Minibinder edits against a Parcubacteria peptidase

The target is a peptidase from the Parcubacteria group, possibly one domain of it: MTKYVLHGGFTSPKNEWNRTFYEEIGRDVPDGGTVLLCYFASQDDDNSGRVEQDSANLREQSHGKKFNFLVATKEDFVAQLAQSDAVYFRGGSTEKLLTAFRSYPNLKSLLEGKTVAGSSAGAYMLSTFCAAHSTSEAREGLGILPLRLICHSESAELPPSVQSVAELQKLDKNLELVVLKDFAWKVLRI

The starting binder is: MLSIKEQYEAILKFLREHADDSDVLRIVREKFPEAMKDLSETMKFAKPNDPEDLIFAVKKRLKEL

Folding the sequences together gives this model.
């Protein structure tokens, strides 16, 4: 059984929704357990600010547990994931994230038994189909989760494109449509 | 000549229109160098790594202007 935690986007603001998101990521991580932080969607090589922010948020919500953190590298990802109880795919560029993982045909099996969190692009990568934000076509995710996903629903700042949402709503209607506003998150166990 | 506030508003519009561009932050830094310098001088954090982080920082700065 793998726990997936999907977030609709905007994880930096301090609010109750984001507090509980970080709490949920750490909930099933044991004391002394390891959380892998993955920033392959980032548009900047320097992710030290993200590491500091996310590790602090996870520690603050650990309920007294001590966590170890690894920062993912493309070279070591499989070994790092094997050592980890949870992985967090933070958002950014959906295309960069998909490009990084498209060559990992067994990623779903590597994730088994872990907590797997994804925000925005990180959540989109896990889906079968997802919305786009400045292009008109829905995207295909890695197909790890059997769902169609919309993040940033009704966002003032980063709404999904109307056309991609319309296309997504027509694609593969047997797949659950999951719709997440900014800050909203959902747990799936598969 | 756009004021700093107007430049920040233009950044928010540009990010919304180009959100899927994997290079959008580099382009923003090139198109709006004055605003991005102002932002870096007032921030206590490392540079924003994606559109969400940049939007959050810009909106916070706009409240101060």
């Amino acid at each position: 059984m793998t726990k997936y935690v999907l977030h609709g986007g905007f994880t930096s603001p301090k609010n109750e929704w984001n507090r509980t998101f970080y709490e949920e990521i750490g909930r099933d991580v044991p004391d002394g357990g390891t959380v892998l932080l993955c920033y392959f969607a980032s548009q900047d090589d320097d992710n030290s600010g993200r590491v500091e922010q996310d590790s602090a948020n996870l520690r603050e919500q650990s309920h007294g547990k001590k966590f170890n953190f690894l920062v993912a590298t493309k070279e070591d990802f499989v070994a790092q994931l094997a050592q980890s109880d949870a992985v967090y795919f933070r958002g950014g560029s959906t295309e960069k994230l998909l490009t990084a993982f498209r060559s990992y045909p067994n990623l779903k099996s590597l994730l088994e038994g872990k907590t797997v969190a994804g925000s925005s692009a990180g959540a989109y990568m896990l889906s079968t189909f997802c919305a786009a934000h400045s292009t008109s076509e829905a995207r295909e995710g890695l197909g790890i989760l059997p769902l169609r996903l919309i993040c940033h629903s009704e966002s003032a700042e980063l709404p999904p494109s109307v056309q991609s949402v319309a296309e997504l709503q027509k694609l593969d209607k047997n797949l659950e449509l999951v719709v997440l506003k900014d800050f909203a998150w959902k747990v799936l166990r598969i | 000549m756009l004021s700093i506030k107007e430049q920040y508003e233009a950044i928010l519009k540009f990010l919304r229109e180009h959100a899927d561009d994997s290079d959008v932050l580099r382009i923003v830094r090139e198109k709006f160098p004055e605003a991005m310098k102002d932002l870096s001088e007032t921030m206590k954090f490392a540079k924003p790594n994606d559109p969400e982080d940049l939007i959050f920082a810009v909106k916070k700065r706009l409240k101060e202007l």

All structures and outcomes here come from prediction, and no affinity is measured.

Candidate 1. The binder takes methionine in place of Arg16 (helix 1), histidine in place of loop residue Asn49 and lysine in place of Glu52 (helix 4). The set is computed to be strongly unfavorable. Originally, Arg16 rests against target Glu157, Asn49 hydrogen-bonds along the target's Ser42–Asn47 stretch, and Glu52 bonds to target Phe10, Ser120 and His152. The candidate cannot be placed reliably, so its contacts are unknown. The starting design remains the baseline.

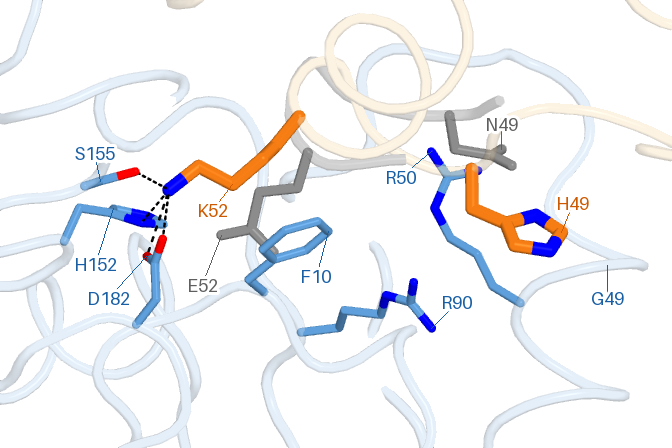
Binder Lys52 and His49 with target Phe10, Arg50 and His152; close-ups show old side chains gray, new ones orange and target residues blue. Throughout, dashed lines are the polar contacts of just the one model drawn; only those that persist from model to model count as bonds in the text.

Candidate 2. Aspartate in place of Glu52 and valine in place of Ile55, both on helix 4, are computed to be very unfavorable. Asp52 keeps target Phe10 and His152 but loses Gly9 and Ser120, suggesting that the shorter acid lacks reach. Val55 retains isoleucine's partners, target Phe10, Glu157 and Leu158. Neither edit is kept.

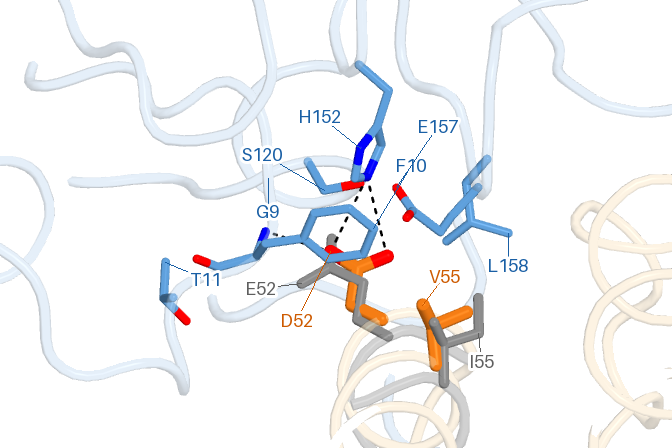
Binder Asp52 and Val55 with target Phe10, Ser120, His152 and Leu158.

Candidate 3. With aspartate in place of Arg29 (helix 2) and leucine in place of Asn49, the computed outcome is strongly unfavorable. The salt bridge from position 29 to target Asp44 disappears. Leucine contacts target Arg50, but its nonpolar side chain cannot reproduce asparagine's hydrogen bonds to Ser42, Asp46 and Asn47. The baseline stands.

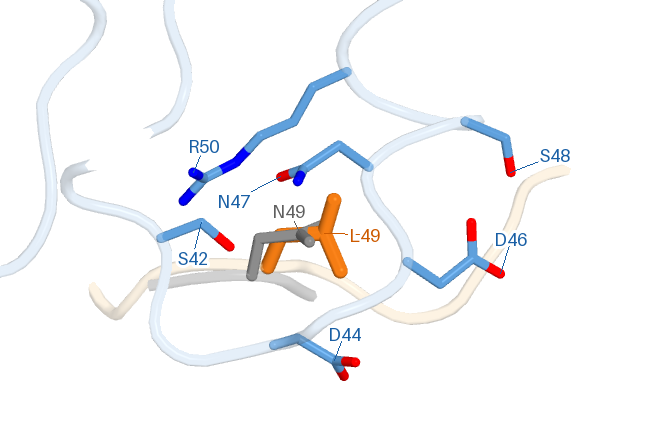
Binder Leu49 with target Ser42, Asp44, Asn47 and Arg50.

Candidate 4. This has aspartate in place of loop residue Ser22, valine in place of Ile55 and glutamate in place of Lys63 (helix 4). It is computed to be unfavorable and is dropped. Asp22 preserves contacts with target Ser93 and Lys96 and adds a backbone bond to Gln43. Val55 keeps its partners, and position 63 stays off the interface. These contacts do not explain the decline, though binder Asp20 loses part of its hold on target Ala132–Thr135.

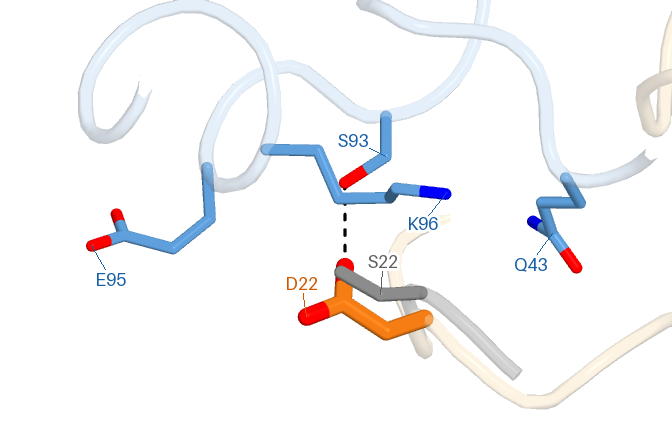
Binder Asp22 with target Gln43, Ser93 and Lys96.

Candidate 5. Glutamine in place of Arg29, asparagine in place of Asp53 (helix 4) and valine in place of Ile55 are computed to be highly unfavorable. Asn53 still bonds to target Ser12 but, being neutral, forfeits the salt bridges to Arg50 and Arg90. Gln29 loses the bridge to target Asp44, while Val55 keeps its partners. Lost charge pairing is a plausible cause, and the baseline holds.

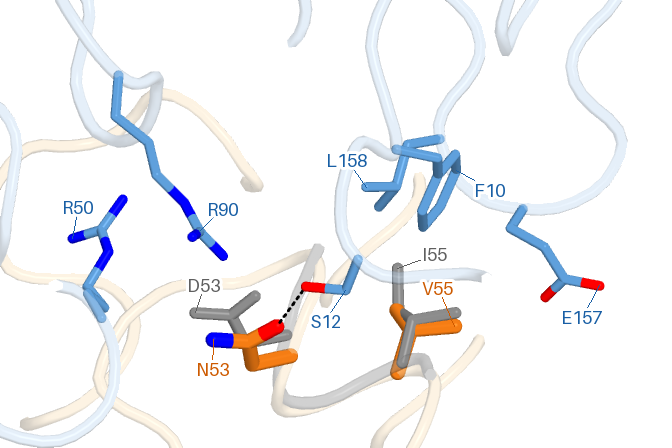
Binder Val55 and Asn53 with target Phe10, Ser12, Arg50 and Arg90.

Candidate 6. The edits are glutamate in place of loop residue Asp20, phenylalanine in place of Leu25 (helix 2) and glutamate in place of Lys59 (helix 4). The computed effect is strongly unfavorable. In the baseline, which is retained, Asp20 bonds to the backbone of target His133–Thr135, Leu25 lies against Gln43, and Lys59 pairs with Glu157. An acid at 59 could repel that glutamate, but the new binding geometry is too uncertain to tell.

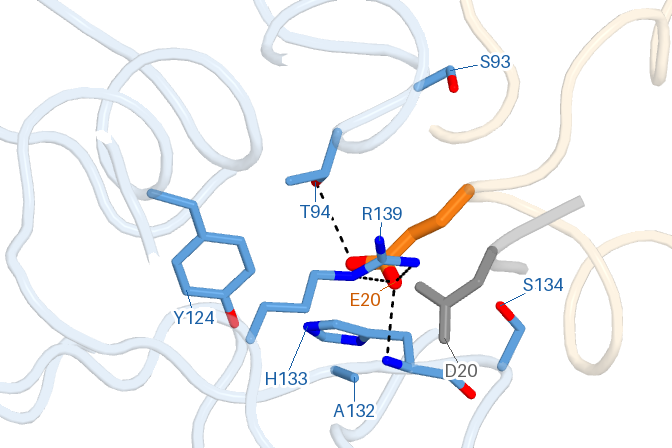
Binder Glu20 with target Ala132, His133, Ser134 and Arg139.

Candidate 7. Phenylalanine in place of Asn49, with threonine in place of Lys59, is computed to be very unfavorable. The ring lies against target Gly49, Arg50 and Gln53, abandoning asparagine's polar network. Short, uncharged Thr59 loses target Glu157. The added packing apparently does not compensate, and both edits are discarded.

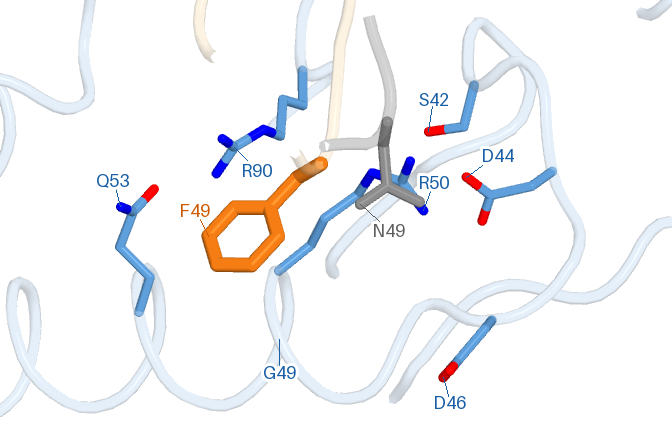
Binder Phe49 with target Gly49, Arg50 and Gln53.

Candidate 8. For isoleucine in place of Arg16 and tryptophan in place of Asp53, the computed result is strongly unfavorable. No dependable arrangement of the complex emerges. A bulky neutral ring cannot replace Asp53's salt bridges to target Arg50 and Arg90, though losing Arg16 beside target Glu157 may also matter. The baseline is unchanged.

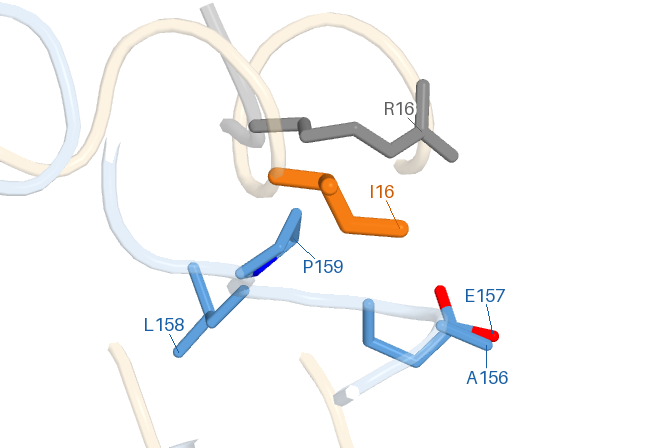
Binder Ile16, laid onto the baseline pose, with target Glu157, Leu158 and Pro159.

Candidate 9. Glutamine in place of loop residue Asp23 and glycine in place of Val24 (helix 2) are computed to be highly unfavorable, and are dropped. Position 23 still only grazes target Gln43, and position 24 keeps its backbone bond to it, so local contacts offer no explanation. Glycine may loosen the helix, and binder Ala19 and Asp20 do lose backbone bonds to target Ser134.

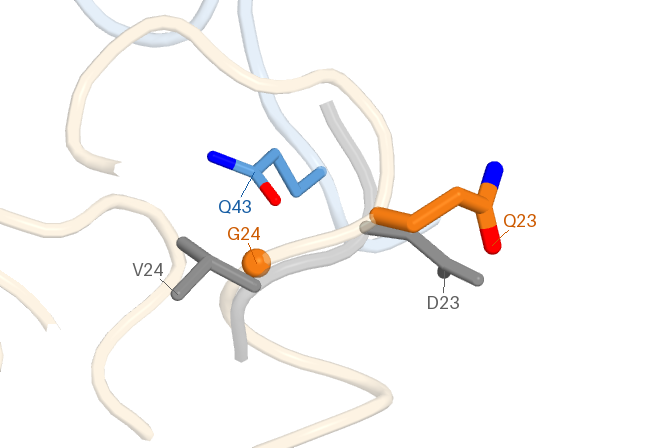
Binder Gly24 and Gln23 with target Gln43.

Candidate 10. This combines aspartate in place of Glu17 (helix 1), threonine in place of loop residue Asp21 and alanine in place of Leu25. It is computed to be strongly unfavorable. Position 17 still just brushes target Ser134. Positions 21 and 25 lose their backbone bonds to target Gln43, and leucine's packing there goes too, suggesting that this glutamine is an anchor. The baseline stays.

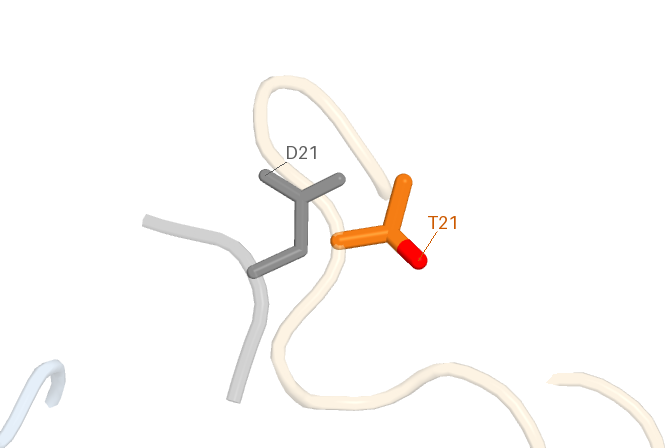
Binder Thr21, with no target residue near enough to draw.

Candidate 11. Methionine in place of loop residue Ala46 and glycine in place of Asn49 are computed to be favorable. Alanine only skims target Gly49, whereas the long, flexible methionine packs against the target helix at Gly49, Arg50 and Gln53. Binder Gly49 gives up asparagine's side-chain bonds but keeps the backbone bond to target Gln43. New packing and a freer loop may both contribute, though neither edit is tested alone. This becomes the baseline.

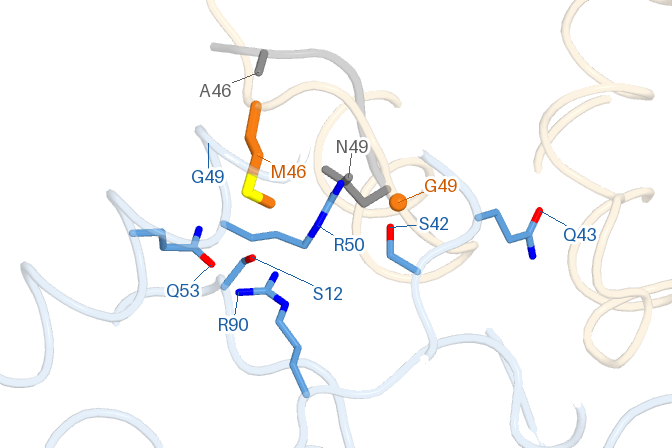
Binder Gly49 and Met46 with target Gln43, Gly49, Arg50 and Gln53.

Candidate 12. With tyrosine in place of Leu25, threonine in place of Met46 and aspartate in place of Gly49, the computed outcome is very unfavorable. Tyr25 keeps the backbone bond to target Gln43 but not the packing, and Thr46 leaves the target helix. Asp49 gains a bond to target Ser42 and a salt bridge to Arg50, yet sits close to like-charged Asp44, which may offset them. Candidate 11 remains the baseline.

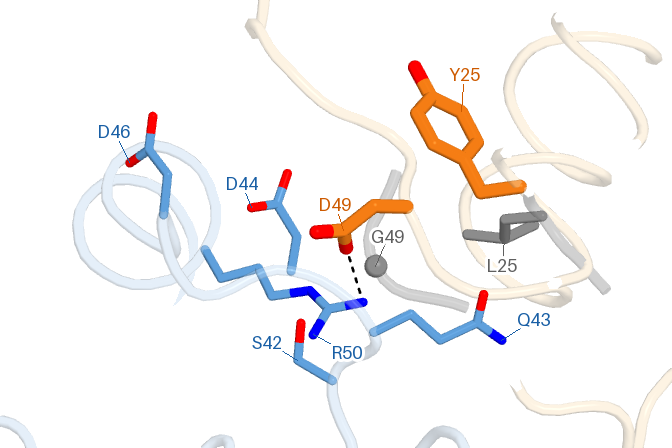
Binder Asp49 and Tyr25 with target Ser42, Gln43, Asp44 and Arg50.

Candidate 13. Proline in place of Ser22, together with aspartate in place of Glu52, is computed to be unfavorable. Proline still rests on target Lys96 but has no hydroxyl to bond with Ser93. Asp52 keeps target Phe10 and His152 and again loses Gly9, consistent with insufficient reach. The pair is not adopted.

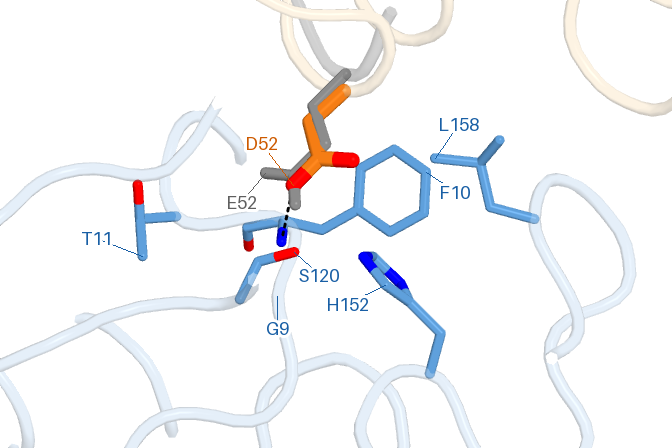
Binder Asp52 with target Gly9, Phe10 and His152.

Candidate 14. Arginine in place of Glu17, asparagine in place of Asp20 and glutamate in place of Asp23 are computed to be strongly unfavorable. Positions 17 and 23 lose only marginal contacts. Baseline Asp20 bonds to target His133–Thr135 and by now also pairs with Arg139, whereas Asn20 merely rests on His133. The charge therefore appears important, since asparagine is similar in size. The baseline holds.

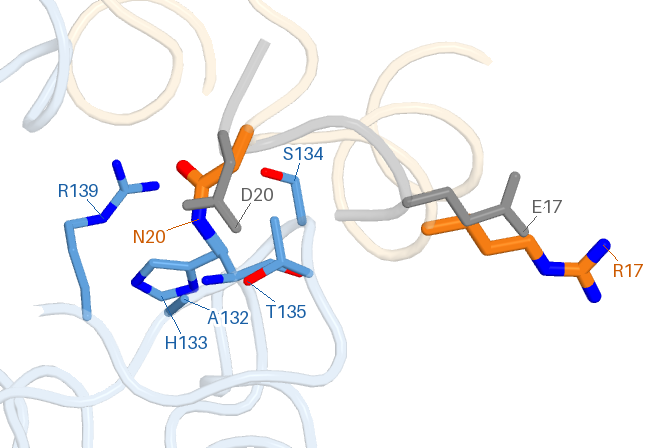
Binder Asn20 and Arg17 with target His133, Ser134, Thr135 and Arg139.

Candidate 15. Tyrosine in place of Asp20 and phenylalanine in place of Pro51 (helix 4) give a computed result that is highly unfavorable. Tyr20 packs against target Gly92 and His133 and makes a backbone bond to Gln43, but aspartate's polar network is gone. Phe51 adds target Gln43 and Gly92 to proline's Leu158 contact. Aromatic surface seems a poor trade for that network, and neither edit is kept.

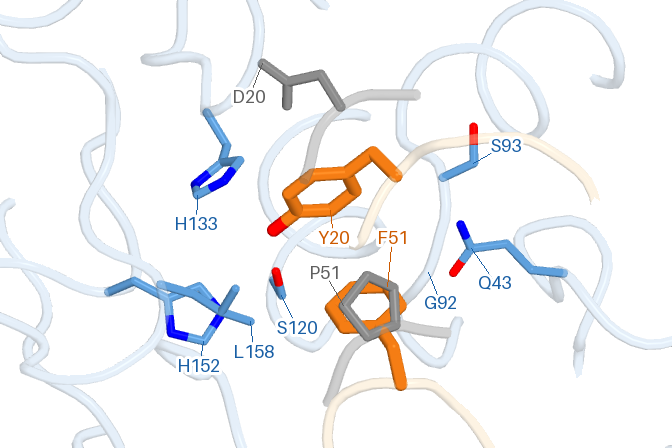
Binder Tyr20 and Phe51 with target Gln43, Gly92, His133 and Leu158.

Candidate 16. This has tyrosine in place of both Lys47 and Gly49 in the loop, and phenylalanine in place of Ile55. The set is computed to be very unfavorable. Tyr47 trades a salt bridge with target Asp44 for packing on Gly49 and Gln53. Tyr49 loses the backbone bond to target Gln43 and scarcely meets Arg50, while Phe55 loses target Phe10. The rings may be too bulky for the existing fit. The baseline stands.

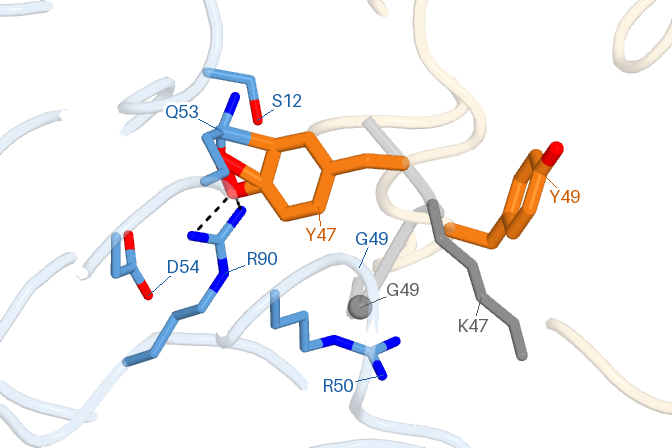
Binder Tyr47 and Tyr49 with target Gly49, Arg50 and Gln53, the old binder laid onto the new pose.

Candidate 17. Proline in place of Ser22, serine in place of loop residue Asp50 and glutamate in place of Lys63 are computed to be favorable. Pro22 keeps target Lys96 and loses Ser93. Ser50 only brushes target Gly91 and Gly92, giving up aspartate's bond to the Gly92 backbone, and Glu63 makes no lasting contact. Binder Lys47 shifts toward target Asp46, while Arg29 loses its bridge to Asp44. The contacts do not explain the gain, and no edit can be credited alone. This becomes the baseline.

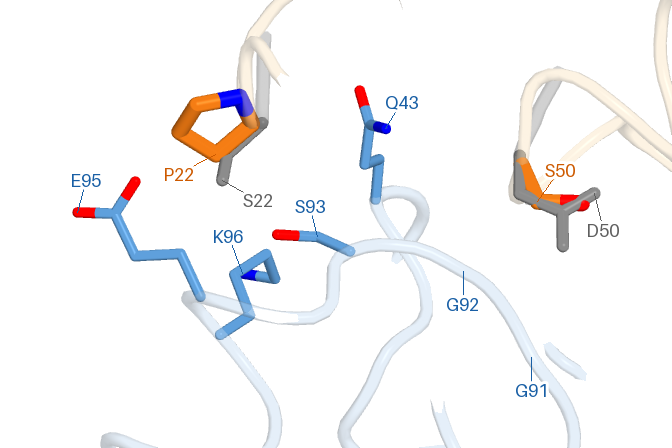
Binder Pro22 and Ser50 with target Gly91, Gly92, Ser93 and Lys96.

Candidate 17 is the best design overall, carrying Pro22, Met46, Gly49, Ser50 and Glu63. It is computed to be favorable relative to the start, with a confidently predicted interface.

Its sequence is: MLSIKEQYEAILKFLREHADDPDVLRIVREKFPEAMKDLSETMKFMKPGSPEDLIFAVKKRLEEL

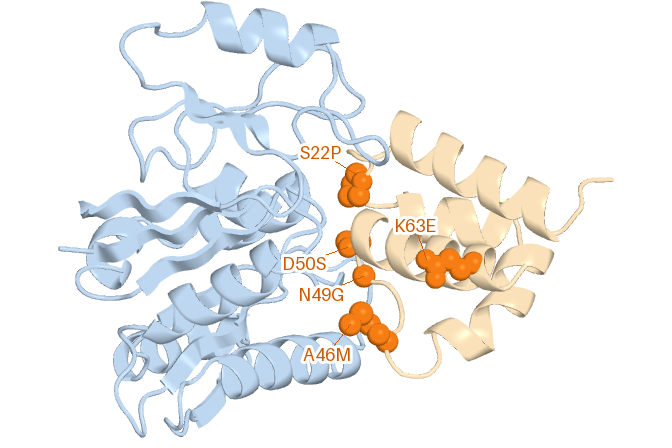
The final complex, with the target pale blue, the binder pale orange and side chains that differ from the start as orange spheres.

The predictions favor a binder with three acids: Asp20 for the target's Ala132–Thr135 loop and Arg139, Glu52 for the backbone of target Phe10, and Asp53 for target Arg50 and Arg90. Binder Lys47 and Lys59 answer target Asp46 and Glu157. Nonpolar packing comes from Met46 on the target's Gly49–Gln53 helix, Ile55 on target Phe10 and Leu158, and Phe56, never varied, on target Ser12 and Pro13. Target Gln43 is held by the backbone of binder Val24, Leu25 and Gly49, with leucine also packing against it.

Because edits always come in groups, advice on single positions is inferred. The predictions favor glycine at binder position 49, alongside methionine at 46, and disfavor bulky or acidic residues at 49. They also argue against replacing Asp20, shortening Glu52, neutralizing Asp53, removing the charge of Lys59, or changing the size of Leu25 or Ile55.